Researcher: An aspartate on one helix of the target, a NUDIX hydrolase from Actinomycetota, meets both CDR1 and CDR3 of the starting nanobody.

The target sequence: MSAPPDAEVQAAGGVVVRWSDDVLELLLCHRPRYDDWSFPKGKLDAGETHADAARREILEETGLDVELGAALPSVYYRDAKGRSKAVRYWVATVSAGTFVPNPEVDEIRWVPPDEALRLLSYIHDRRLVPAAVEVASVTG

The starting nanobody: DVQLVESGGGLVQPGGSLRLSCAASESILKLNALAWYRQGPGEQRELVAVISEDGFTLYADSVKGRFTISRDNAKNMVYLLMSNLRPEDTAVYYCNRLGYGPWGQGTQVTVSS

How do they fit together?

Modeller: All structures and binding effects here are computed, not measured, and numbering runs sequentially along each chain. That aspartate, Asp114, touches the binder's Asn32 and Ala33 and pairs with its Arg97. In CDR2, Asp54 forms a salt bridge with the target's Arg126, while Phe56 and Leu58 lie against the helical surface. Each step is compared with the working design, the best so far.

Researcher: What happens to binding with A33I and L58G?

Modeller: It is predicted to get much weaker. The binder's Ala33 sits against target Asp114, and Leu58 against Arg127 and Pro130, but the variant has no reliable pose. Isoleucine may crowd the first spot, while glycine removes the side chain from the second.

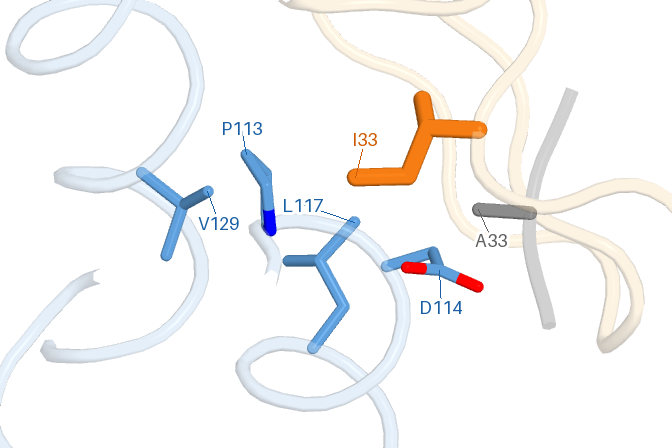
A33I near target Pro113, Asp114 and Leu117, with the old side chain gray, the new one orange and target residues blue. Throughout, dashed lines are the polar contacts of just the one model drawn; the text follows the consensus of the predictions, so the two can differ.

Researcher: Is I28S with G101R a gain, a loss or neutral?

Modeller: A large predicted gain, and it becomes the working design. Binder position 28 makes no lasting contact either way. In CDR3, where Gly101 had none, arginine lies against the target's Trp19 and Asp22 and shares a backbone hydrogen bond with Asp22. Its long, positive side chain plausibly suits this aromatic and acidic patch, though the edits come together. Elsewhere, binder Leu47 gains a hydrogen bond to Glu134 and Glu53 pairs with Arg118, while Arg97 releases Asp114.

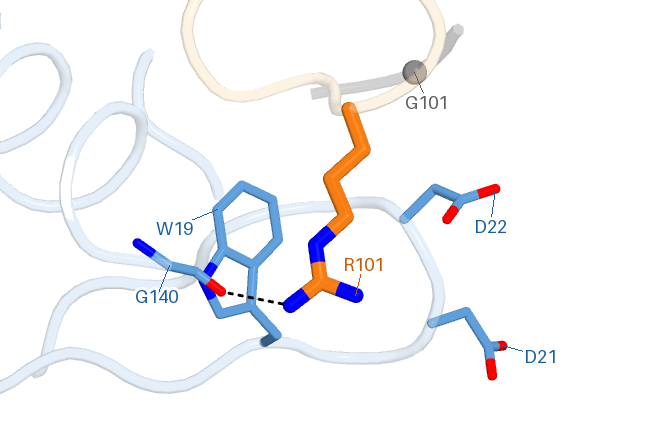
G101R with target Trp19, Asp21, Asp22 and Gly140.

Researcher: How would binding shift with A33N and L58E?

Modeller: It would likely weaken sharply, with no dependable pose. Asparagine adds bulk beside the target's Asp114, and glutamate replaces the leucine resting on Arg127. Opposite charges might attract there, but nothing shows such a pair forming.

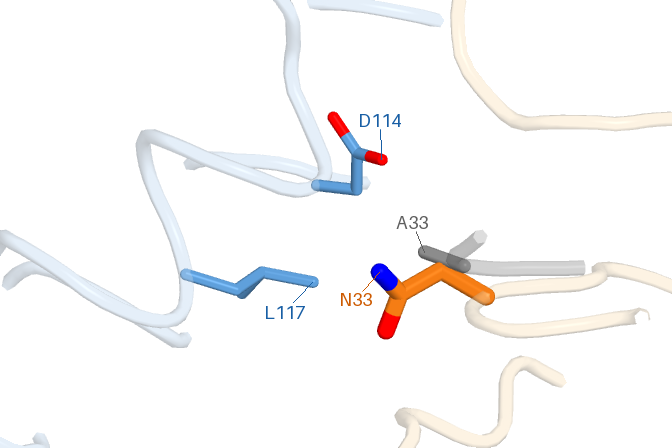
A33N beside target Asp114 and Leu117.

Researcher: How would you classify V50I with F56M?

Modeller: Detrimental, by prediction. Binder position 50 keeps its contact with target Pro130. But where Phe56 covers Leu117, Ile123 and Arg126, methionine only grazes Leu117, and the binder's Asp54 loses its salt bridge. A broad ring probably fills this surface better than a flexible chain.

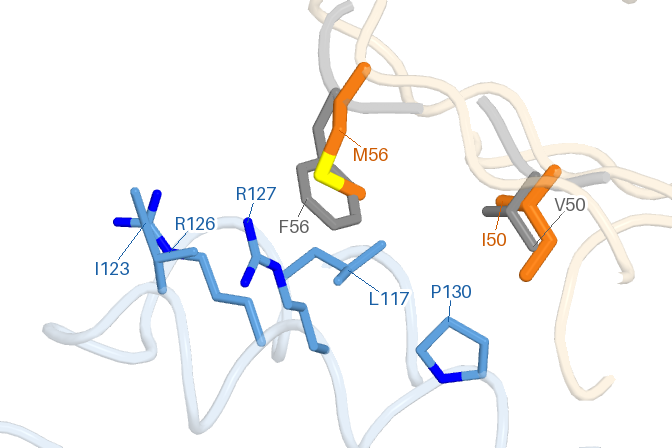
F56M and V50I with target Leu117, Ile123, Arg126, Arg127 and Pro130.

Researcher: What if we go with A33L, D54E and G99N?

Modeller: Predicted binding falls steeply, and no convincing pose emerges. The edits enlarge the binder's Ala33, lengthen the acid paired with target Arg126, and add a side chain to Gly99, whose backbone hydrogen bonds to target Leu24. Any of these could spoil a close fit.

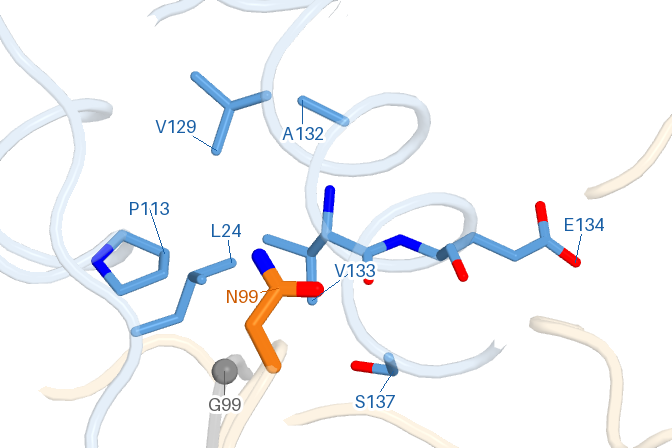
G99N laid onto the earlier pose, near target Leu24, Pro113 and Val133.

Researcher: What label does E53L, D54H and Y100W get?

Modeller: A large predicted loss. The binder's Glu53 and Asp54 give up salt bridges with target Arg118 and Arg126. Leucine instead makes a backbone hydrogen bond to Asp114, and histidine leans on Arg118. Tryptophan leaves Tyr100's contact with target Val23 and merely brushes Trp19 and Ser137. These contacts seem poor replacements for the charge pairs.

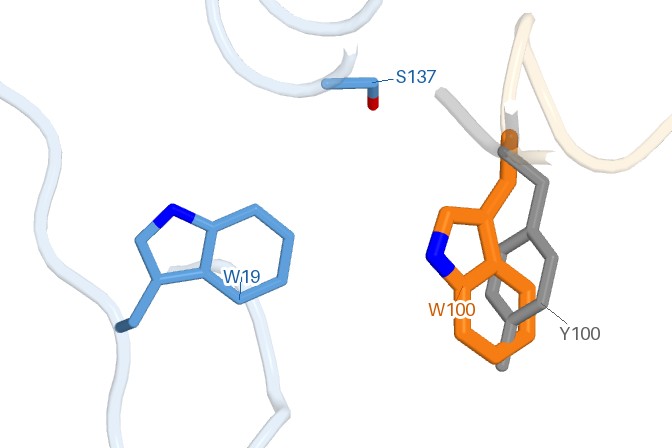
Y100W with target Trp19 and Ser137.

Researcher: How would binding respond to A33F and L98Q?

Modeller: It would probably drop a long way, and the variant cannot be placed reliably. Phenylalanine puts a large ring where alanine meets the target's Asp114. Glutamine brings a polar amide where Leu98 rests on target Pro113 and Val133, which offer it little hydrogen bonding.

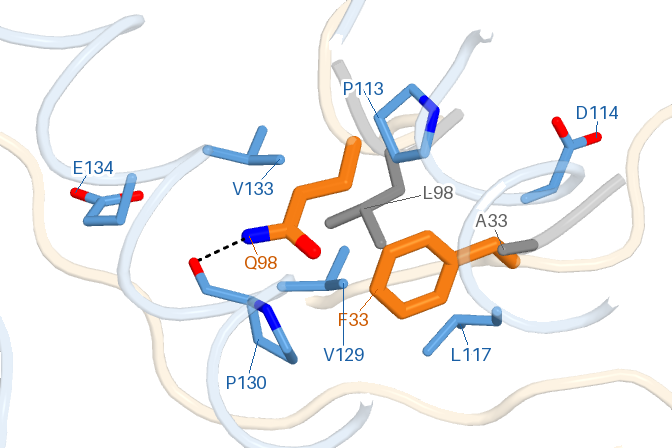
L98Q and A33F with target Pro113, Asp114, Leu117 and Val133.

Researcher: Is D54N with L98F enhancing, neutral or detrimental?

Modeller: Strongly detrimental in the model. Phenylalanine keeps Leu98's contacts and adds the target's Val129 and Pro130, but neutral Asn54 loses Arg126. The binder's Phe56 also leaves Ile123 and Arg126, and its Glu46 comes close to the like-charged Glu134. The lost charge or the bulkier ring could be unsettling CDR2.

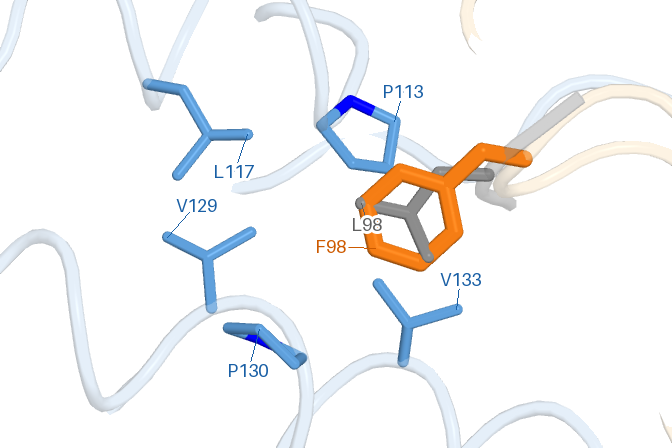
L98F among target Pro113, Val129, Pro130 and Val133.

Researcher: What happens with A33R and G99K?

Modeller: Binding is expected to get far weaker, with no trustworthy pose. Arginine might seem a natural partner for the target's Asp114, but both edits put long chains where tiny binder residues approach the target closely. Space may matter more than charge here.

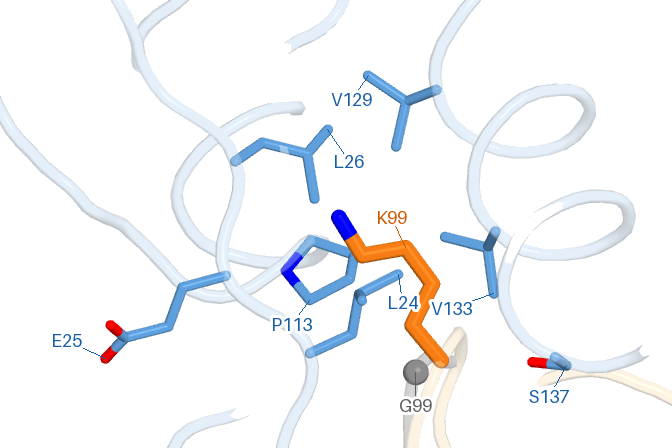
G99K laid onto the earlier pose, near target Leu24, Pro113 and Val133.

Researcher: Gain, loss or neutral for N32R, Y100F and P102K?

Modeller: A predicted gain, so all three enter the working design. Binder position 32 still only skims target Asp114. Phe100 keeps the tyrosine's contact with Val23 and adds Asp22, which Lys102 touches as proline did. The binder's Arg101 gains a salt bridge with Asp22 and a hydrogen bond to Asp21's backbone, and Arg97 regains Asp114, although Glu53 loses its pairing with Arg118. Extra positive charge plausibly suits these acidic patches, but no edit can be credited alone.

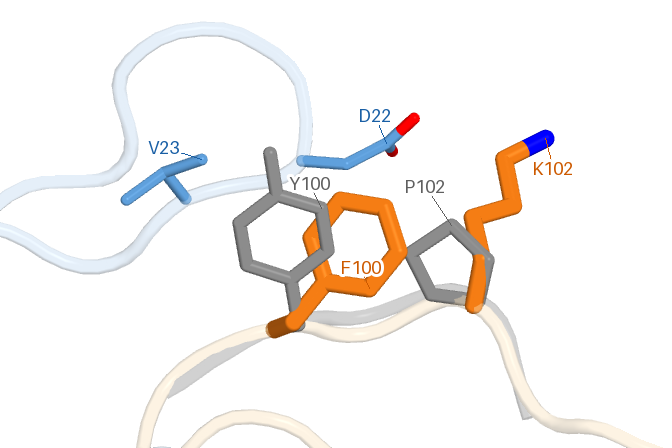
Y100F and P102K with target Asp22 and Val23.

Researcher: How would L98I, F100Y and R101G shift binding?

Modeller: It would likely weaken greatly. Isoleucine keeps the contacts with target Pro113 and Val133, but Tyr100 and Gly101 lose their hold on Trp19, Asp21, Asp22 and Val23. The binder's Gly99 also loses its bond to Leu24. Arginine's removal is the likeliest cause, since tyrosine was tolerated beside it earlier.

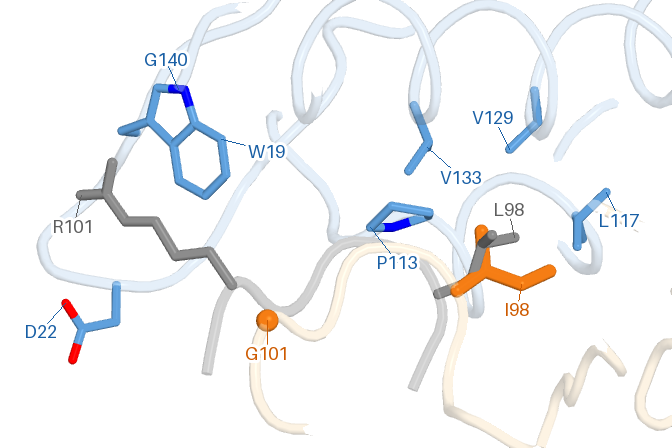
L98I and R101G with target Trp19, Asp22, Pro113 and Val133.

Researcher: Classify G99P with R101Y.

Modeller: Very detrimental, as predicted, with no credible pose. Proline restricts the binder's backbone and lacks an amide hydrogen, which could disrupt the pairing with target Leu24. Tyrosine cannot replace arginine's salt bridge to Asp22.

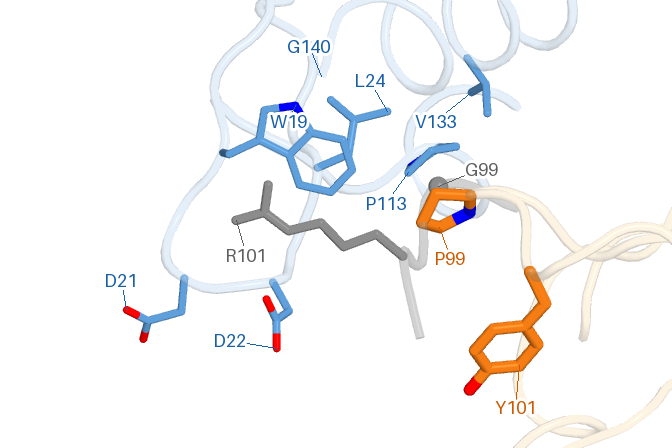
G99P and R101Y with target Trp19, Asp22 and Leu24.

Researcher: What do V50D and F100G do to binding?

Modeller: It gets much weaker in the prediction, and the nanobody sits differently. Asp50 pairs with the target's Arg126, where valine lay on Pro130. Gly100 just grazes target Asp35, where phenylalanine covered Asp22 and Val23. Losing both nonpolar contacts probably undermines the original pose.

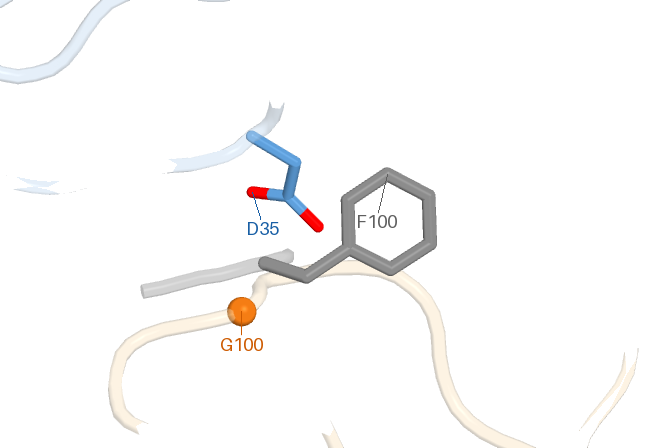
F100G with target Asp35, the old binder laid onto the new pose.

Researcher: How would you label R32D with A33R?

Modeller: A heavy predicted loss, without a reliable pose. Aspartate brings negative charge near the target's Asp114, inviting repulsion. Arginine replaces an alanine that both touches Asp114 and makes a backbone hydrogen bond to it, and may be too large to allow that approach.

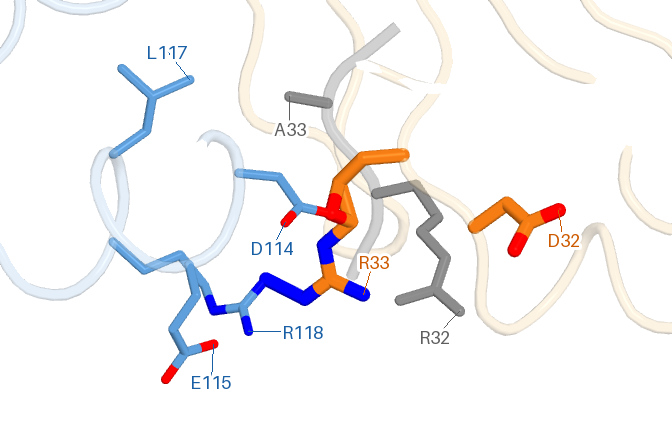
A33R and R32D with target Asp114, Glu115 and Arg118.

Researcher: Where would V50A, L98M and G99Y take binding?

Modeller: Probably far lower, and the pose is uncertain. Alanine offers less surface to the target's Pro130, methionine changes the shape against Pro113 and Val133, and tyrosine adds a ring beside the backbone pairing with Leu24. Their effects cannot be separated.

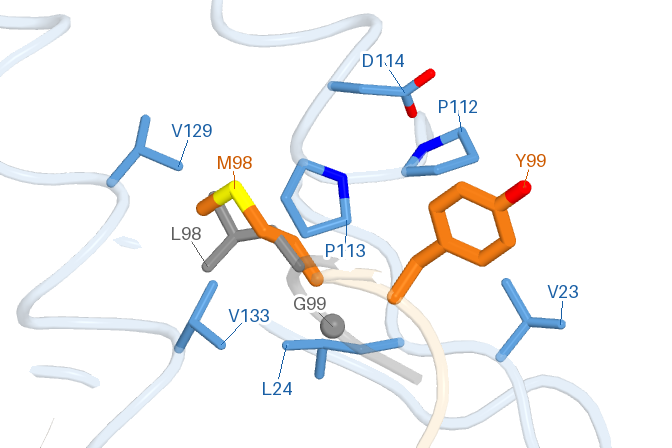
G99Y and L98M with target Leu24, Pro113 and Val133.

Researcher: Which class does E53D with L58Y fall into?

Modeller: Enhancing, by prediction, and the working design takes both. The binder's Glu53 only brushes target Arg118, and aspartate makes no stable contact. Tyr58 lies on Pro130, where leucine lay on Arg127. Binder Leu47 also settles against Glu134, and Arg101 hydrogen bonds to Gly140's backbone. Aromatic rings often stack well on proline, which may explain the gain.

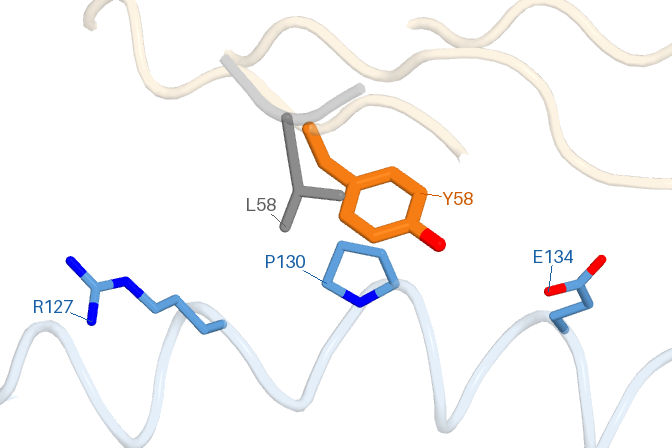
L58Y with target Arg127, Pro130 and Glu134.

Researcher: What happens if we try G99S and R101I?

Modeller: Predicted binding weakens greatly. Ser99 touches the target's Leu24 and Pro113 but lacks glycine's backbone bond. Ile101 still touches Asp22, without arginine's salt bridge, hydrogen bonds or contact with Trp19. The binder's Leu31 and Ala33 also lose backbone bonds to Arg118 and Asp114, so the disturbance seems to reach CDR1.

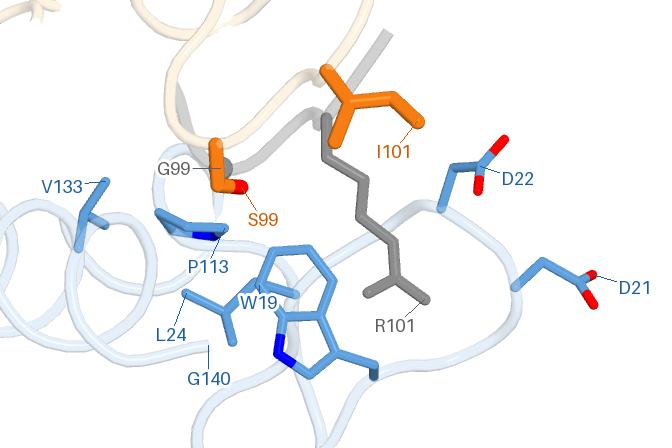
G99S and R101I with target Trp19, Asp22 and Leu24.

Researcher: Is A33S with K102P a gain, a loss or neutral?

Modeller: A predicted loss. Serine preserves alanine's contacts with the target's Asp114. Proline still touches Asp22 but lacks the salt bridge that Lys102 has by now formed, and the binder's Phe100 slips off Asp22. That points toward the lost lysine, without clearing serine.

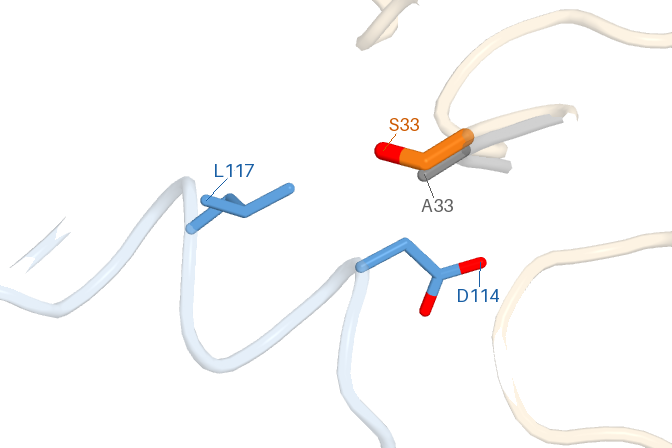
A33S with target Asp114 and Leu117.

Researcher: Which design comes out best?

Modeller: The one carrying I28S, N32R, E53D, L58Y, Y100F, G101R and P102K. It has a confidently modelled interface and is predicted to bind far better than the start.

Its sequence: DVQLVESGGGLVQPGGSLRLSCAASESSLKLRALAWYRQGPGEQRELVAVISDDGFTYYADSVKGRFTISRDNAKNMVYLLMSNLRPEDTAVYYCNRLGFRKWGQGTQVTVSS

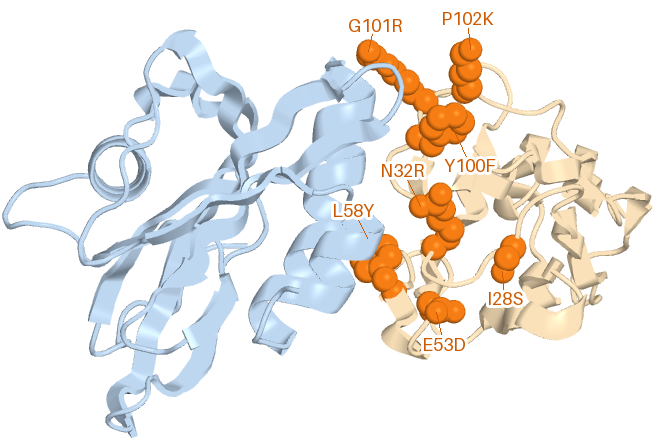
The final complex, with the target pale blue, the binder pale orange and side chains that differ from the start as orange spheres.

Researcher: What does this target want from a binder?

Modeller: The predictions favor a positive CDR3 against the target's acidic loop: Arg101 reaching Trp19, Asp21 and Asp22, supported by Lys102 and Phe100. On the helices, they favor binder Arg97 paired with Asp114 and Asp54 with Arg126. Nonpolar contact comes from Leu98 on the target's Pro113 and Val133, Phe56 across Leu117 and Ile123, and Leu47, Val50 and Tyr58 around Pro130.

They also favor keeping the binder's Ala33 and Gly99 small, apparently so that their backbones can reach the target's Asp114 and Leu24. Every variant enlarging either fares worse, though always alongside other edits. On this evidence, avoid bulk at those two positions, removing the charge from Asp54 or Arg101, and giving up the rings at 56 and 100.